Q: The target is a transcriptional regulator from Bacteriovoracales, possibly a single domain of it.

Target sequence: MALMNEIELEKFINTPGADHRSHLNRLKRIQGQLESLINLVEDGKYCINIVHRSKTIRGALRGFESSVMENHLRGCVAKAIQSQDTKLIDEKIDQLCTIIRKD

Starting minibinder: NNKSPYDSLEFMKQLKKIVANLLMAARKIERSDLSDKESKELAVYTLDFIEKNFGKYLSKELLERQKERAKKIKTREEAKQFLLQFALDVIEEN

This is the structural model for those sequences.
């Protein structure tokens, strides 16, 4: 199995696309919610309020995860199928199987 | 379908499983010496497997459309394309 070299990986890591920015915006919003939770803890607020805020943040993270998975299906897997590129489709199968096994 | 972040994530996990099964079946047809008959049988088996195990995540309209398409499969290539198109339909519906 061929592995991408470090130069190839740096291109993917260092050149974010439009979908990447949408994910960052969702994550920045979650970051703000975490900062708010930190302030509740620092201010000595009641545990019920802290637990409620924590559960809200968990829900936001679940929404973020769902959005990333949806973009993968619509952006990567669907395009691979439409291209009829057998090798690309094989790569997406392997990616899907890996994700499924880790679930 | 999905109203909460937890339900949305779980739903997307099931859709990935559906798509993976369809693509693996298409790959089996691509990589194996299956006849036209064997390829159609695999496609139909995959459709029945999806309906039985994941039917509640797909609309009845989508499933019925796939059943009608499956009846028209005659060749190995048609069976492969049926599975690929089925996967696209699953992605696009949801």
């Amino acid at each position: 199995m061929a592995l991408m070299n470090e130069i190839e990986l740096e291109k993917f890591i260092n050149t974010p696309g439009a979908d990447h920015r949408s994910h960052l915006n969702r994550l920045k919003r979650i970051q703000g919610q975490l900062e708010s939770l930190i302030n509740l803890v620092e201010d000595g607020k009641y545990c019920i309020n802290i637990v409620h805020r924590s559960k809200t943040i968990r829900g936001a993270l679940r929404g973020f995860e769902s959005s990333v998975m949806e973009n993968h299906l619509r952006g990567c897997v669907a395009k691979a199928i439409q291209s009829q590129d057998t090798k690309l489709i094989d790569e997406k199968i392997d990616q899907l199987c890996t994700i499924i096994r880790k679930d | 379908n999905n109203k909460s972040p937890y339900d949305s994530l779980e739903f997307m996990k099931q859709l990935k499983k559906i798509v993976a099964n369809l693509l693996m079946a298409a790959r089996k047809i691509e990589r194996s010496d299956l006849s036209d008959k064997e390829s159609k049988e695999l496609a139909v088996y995959t459709l029945d497997f999806i309906e039985k195990n994941f039917g509640k995540y797909l609309s009845k309209e989508l499933l019925e459309r796939q059943k009608e398409r499956a009846k028209k499969i005659k060749t190995r290539e048609e069976a492969k394309q049926f599975l690929l198109q089925f996967a696209l339909d699953v992605i696009e519906e949801n």

A: Every structure and effect described here comes from computational prediction, not measurement.

Q: Does N94S, at the binder's C-terminus, make it less effective at binding the target?

A: No, it is predicted to be more effective. Both asparagine and serine make a backbone hydrogen bond with target R74, so the contacts don't explain the gain. This mutant becomes the running best.

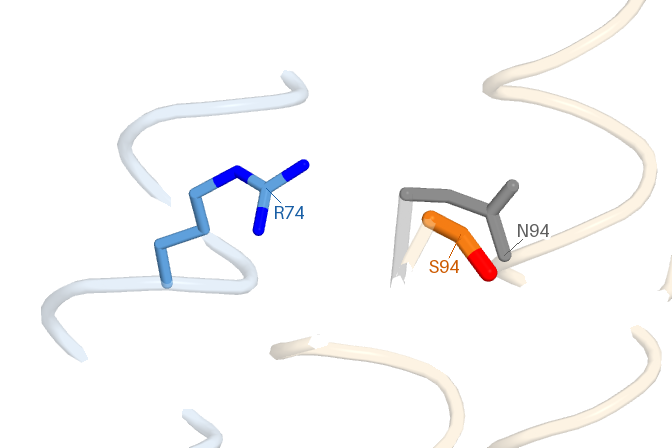
N94S beside target R74, with the old side chain gray, the new one orange and target residues blue. Only one of the repeated predictions is pictured each time, with dashes for its possible hydrogen bonds; some don't hold up in repeat predictions, and the text doesn't count them.

Q: How would you tag L88I, in the binder's fourth helix: better, worse or tie?

A: Worse, by prediction. Leucine rests against target A78, I81 and Q82, while the mutant has no reliable placement. Isoleucine branches closer to the backbone and may fit this patch less well. L88 stays.

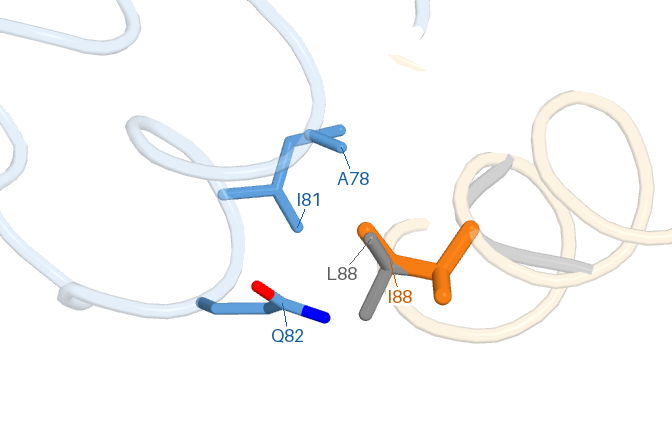
L88I with target A78, I81 and Q82.

Q: Would E30K, in the binder's first helix, count as an affinity-maturing swap?

A: No, it sharply erodes predicted affinity. Glutamate only grazes target T86, and the mutant's binding position is uncertain. Reversing the charge may upset the balance near binder R27 and R31, but the lost contact alone hardly explains the drop. E30 stays.

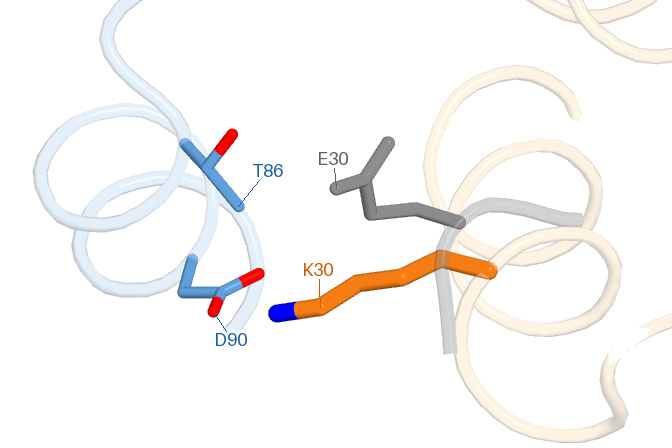
E30K overlaid on the earlier pose, with target T86 and D90.

Q: What is the effect of K17G, also in the first helix?

A: Negative, and strongly so in the prediction. Lysine lies against target I100, and with glycine no dependable complex emerges. Glycine removes the side chain and probably loosens the helix too. K17 stays.

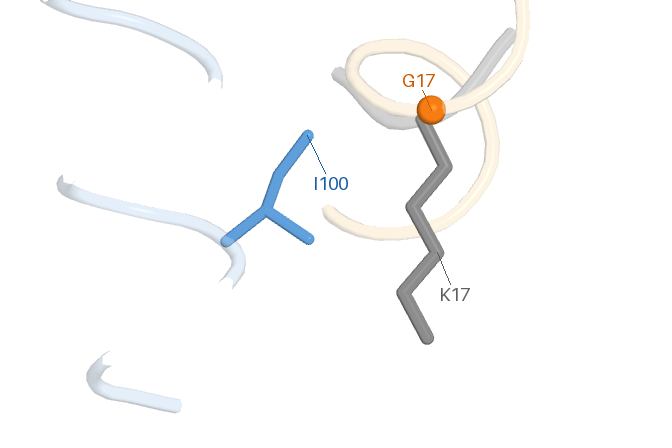
K17G with target I100.

Q: Characterise the binding outcome of M12Q, earlier in that helix.

A: Predicted binding is greatly impaired. Methionine nestles against target M69, E70 and L73, whereas the mutant cannot be placed with confidence. Glutamine is similar in length, so its polar amide is the likely problem on this largely hydrophobic patch. M12 stays.

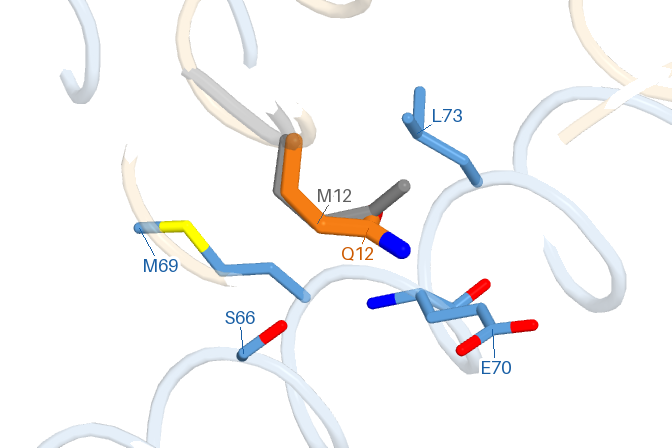
M12Q overlaid on the earlier pose, with target S66, M69, E70 and L73.

Q: Does binding get worse or better with S94Y, back at the binder's terminus?

A: Much worse, the prediction suggests. Serine has the backbone hydrogen bond with target R74, and tyrosine leaves the binding mode unclear. Since asparagine and serine both allow that bond, the ring may be too bulky here. S94 stays.

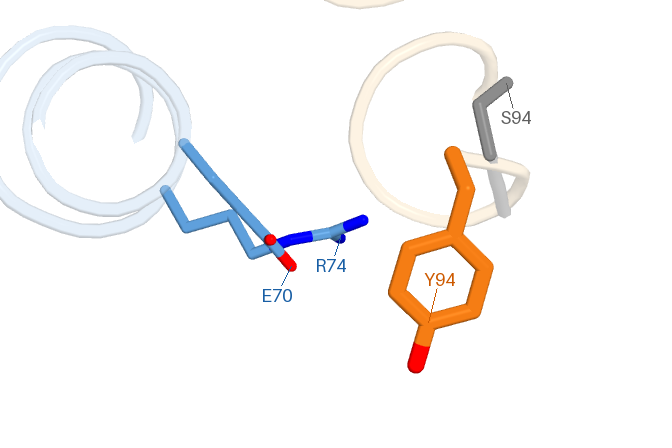
S94Y overlaid on the earlier pose, with target E70 and R74.

Q: Does K13M, in the first helix, render the binder less effective?

A: No, more effective, as modelled. Lysine touches only target D103. Methionine keeps that contact and also reaches target M69, I99 and I100, probably because a flexible, nonpolar chain suits those hydrophobic residues. The gain comes even though binder L9 loses target R62 and binder E10 ends up near the like charge of target D103. K13M joins N94S in the running best.

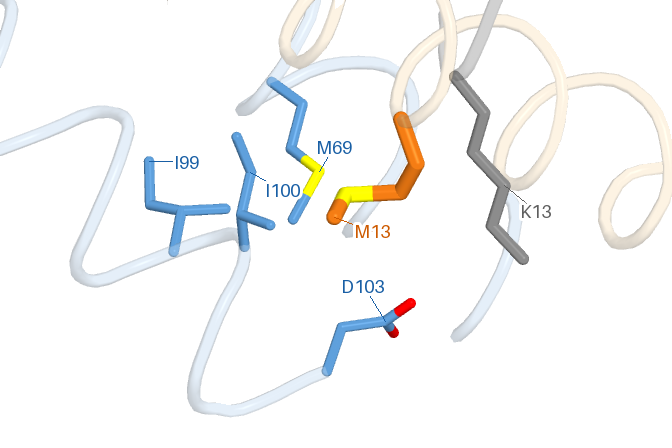
K13M with target M69, I99, I100 and D103.

Q: Better, worse or tie for L23V, further along the same helix?

A: Worse, by a wide predicted margin. Leucine sits against target I81, I89 and I93, and the valine mutant finds no convincing fit. Valine is probably too short to span those isoleucines, and it is less suited to a helix. L23 stays.

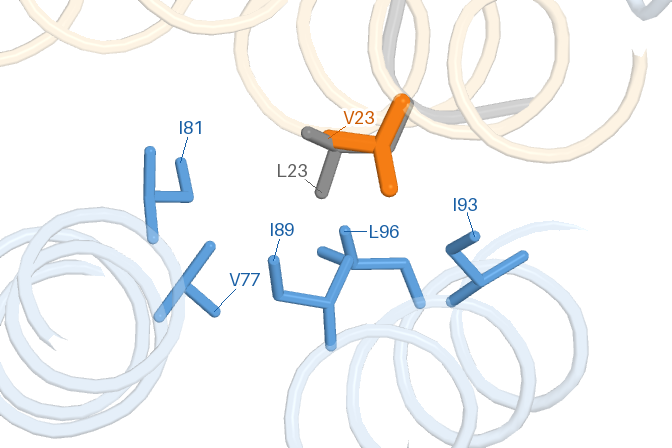
L23V overlaid on the earlier pose, with target V77, I81, I89, I93 and L96.

Q: Is A20M, in the middle of that helix, affinity-maturing?

A: No, computed affinity stays about flat. Alanine touches target L96, and methionine adds target C97 and I100. There seems to be room for a longer side chain, but the extra contact brings no clear benefit. The running best keeps A20.

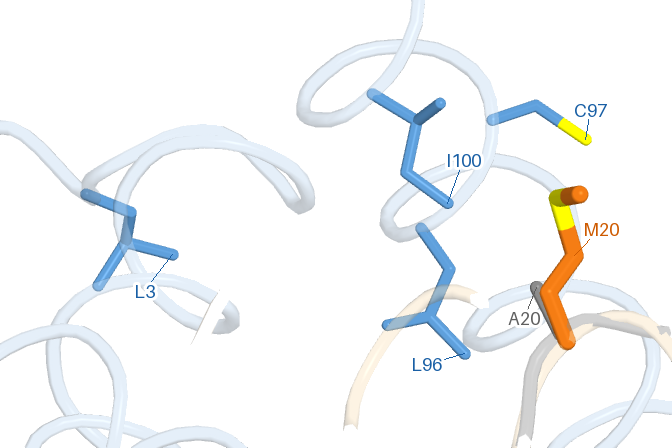
A20M with target L3, L96, C97 and I100.

Q: What verdict describes the effect of R27Y, in the binder's first helix?

A: Negative, with a large predicted loss. Arginine forms a salt bridge with target D90 and leans on target I93. The mutant's position is unresolved, but a rigid, neutral ring plausibly suits this acidic region less than a flexible, positive chain. R27 stays.

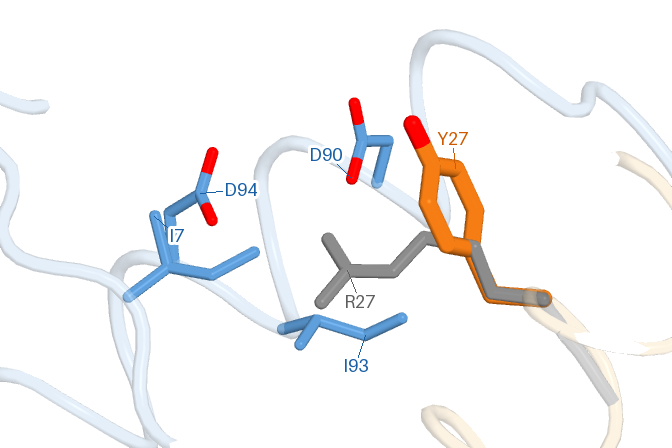
R27Y overlaid on the earlier pose, with target I7, D90, I93 and D94.

Q: How would you characterise binding with L88M, in the fourth helix?

A: Essentially unchanged in the prediction. Methionine covers target A78, I81 and Q82 just as leucine does, although binder Y6 loses its hydrogen bond to target R58. Unlike isoleucine, neither residue branches next to the backbone, which may be why both fit. L88 is retained.

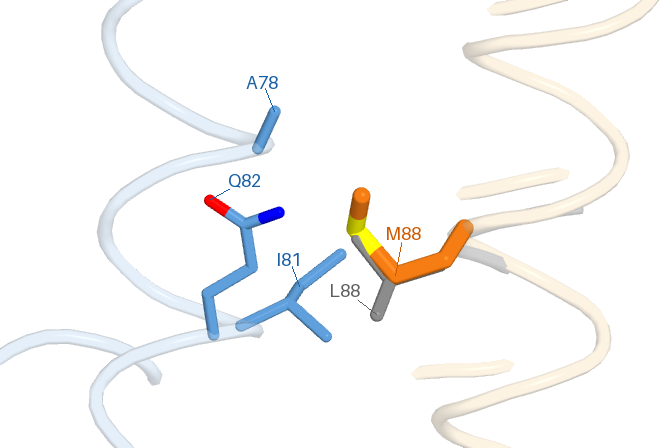
L88M with target A78, I81 and Q82.

Q: Is binding worse or better with R27K, in the first helix?

A: Most likely neither, going by the prediction. Lysine still touches target D90 and I93, though without arginine's salt bridge. That bridge therefore looks dispensable, and the contrast with tyrosine suggests that flexibility or positive charge matters more. The running best keeps R27.

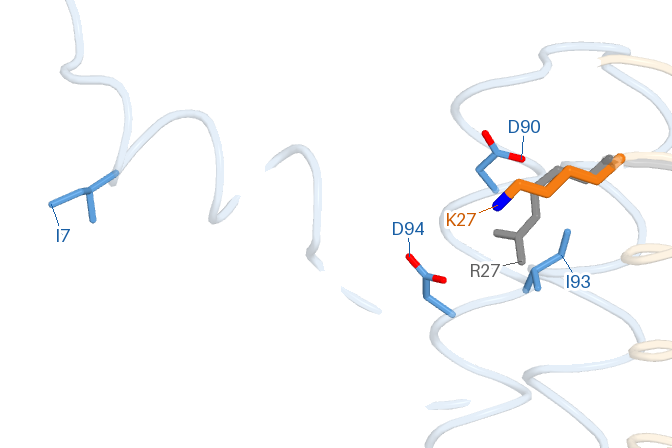
R27K with target I7, D90, I93 and D94.

Q: Does K16Y, also in the first helix, leave the binder less effective?

A: No, it is predicted to be far more effective. Lysine hydrogen-bonds to target H72 and the backbone of target M69, and lies against target M69, L73 and L96. Tyrosine preserves all of this and extends to target I99 and I100. Its ring probably fills the hydrophobic site better while its hydroxyl serves the polar partners.

Elsewhere, binder S8 gains a backbone hydrogen bond with target S66, binder L9 regains target R62, and binder V19 meets target L96. Binder E10 also no longer sits close to target D103. The running best now carries K16Y alongside K13M and N94S.

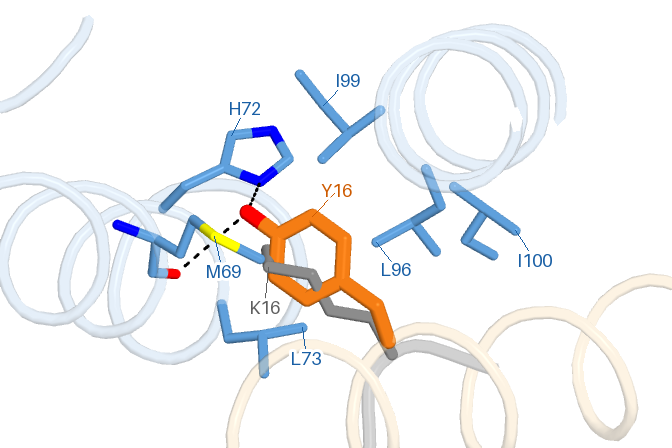
K16Y with target M69, H72, L73, L96, I99 and I100.

Q: Tag Y16E, at that same position, as better, worse or tie.

A: Worse, and the computed drop is large. Glutamate still touches target M69, L73 and L96, but loses the hydrogen bonds and the reach to target I99 and I100. Binder M13 also loses those isoleucines, and binder S8 its bond with target S66. A short, negative side chain seems poorly matched to this mostly nonpolar site. Y16 stays.

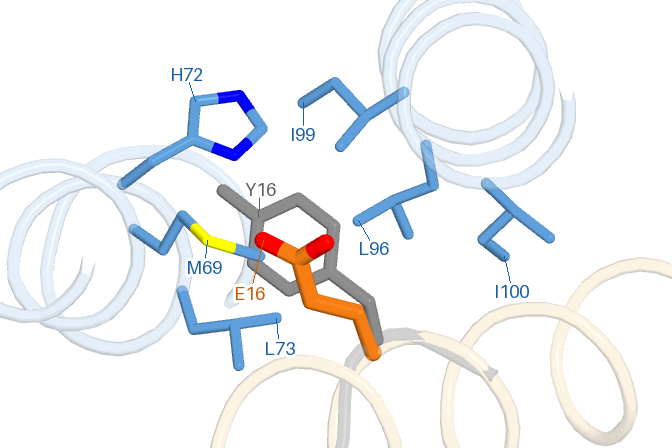
Y16E with target M69, H72, L73, L96, I99 and I100.

Q: Would R31H, late in the first helix, mature affinity?

A: No, predicted affinity stays roughly level. Arginine's salt bridge with target D90 gives way to histidine's glancing contact with target T86 and D90. Meanwhile, binder R27 switches its salt bridge from target D90 to D94, which may help keep this edge attached. R31 is retained.

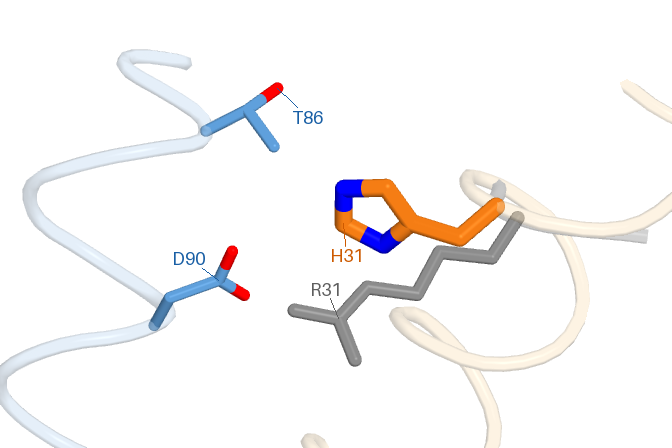
R31H with target T86 and D90.

Q: How does L9F, early in the first helix, affect binding?

A: Neutral, as modelled. Leucine contacts target R62, E65, S66 and M69, and phenylalanine trades S66 for target D103. Binder M12 picks up target S66 and L73, while binder M13 loses target M69, so the changes may simply cancel. L9 stays.

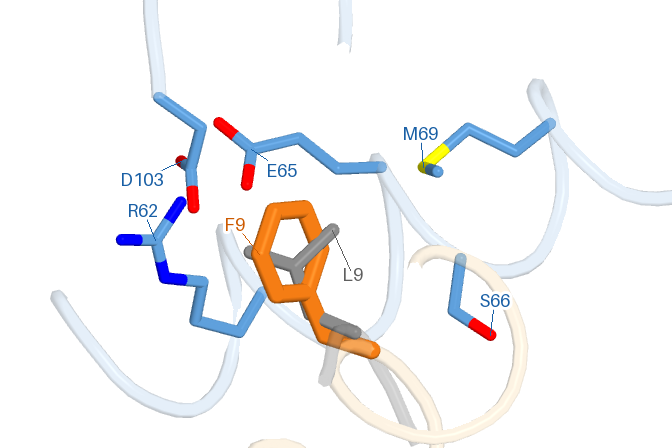
L9F with target R62, E65, S66, M69 and D103.

Q: Which design is best overall?

A: The one carrying K13M, K16Y and N94S. It has a confidently modelled interface and is predicted to bind far better than the start.

Its sequence: NNKSPYDSLEFMMQLYKIVANLLMAARKIERSDLSDKESKELAVYTLDFIEKNFGKYLSKELLERQKERAKKIKTREEAKQFLLQFALDVIEES

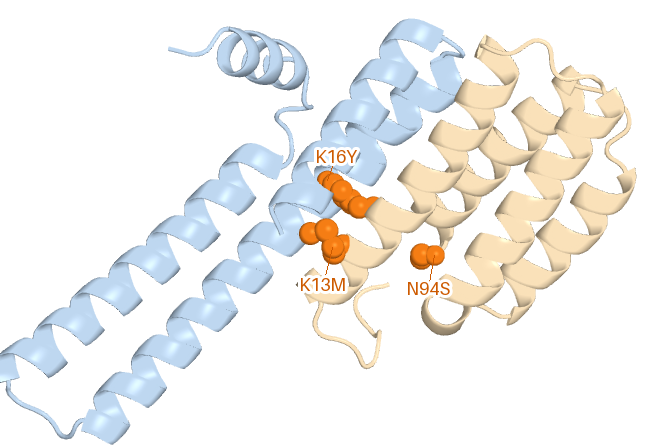
The whole final complex, with the target pale blue, the binder pale orange and the side chains from K13M, K16Y and N94S as orange spheres.

Q: What does this target want from a binder?

A: The predictions favor a first helix that covers the hydrophobic surface around target M69, L73, L96, I99 and I100. Tyrosine at binder position 16 brings the largest gain, combining ring packing with hydrogen bonds, and methionine suits positions 12 and 13. Binder K17 is worth keeping against target I100, as is binder L23 against target I81 and I93.

Near the acidic target D90, they favor arginine or lysine at binder position 27. Position 88, in the binder's fourth helix, takes leucine or methionine, and serine is the best of the residues tried at 94. Binder positions 9, 20 and 31 tolerate the swaps tried without clear gain.

In the binder, the predictions argue against branching next to the backbone at 23 or 88, glutamine at 12, glutamate at 16, glycine at 17, lysine in place of E30, and tyrosine at 27 or 94.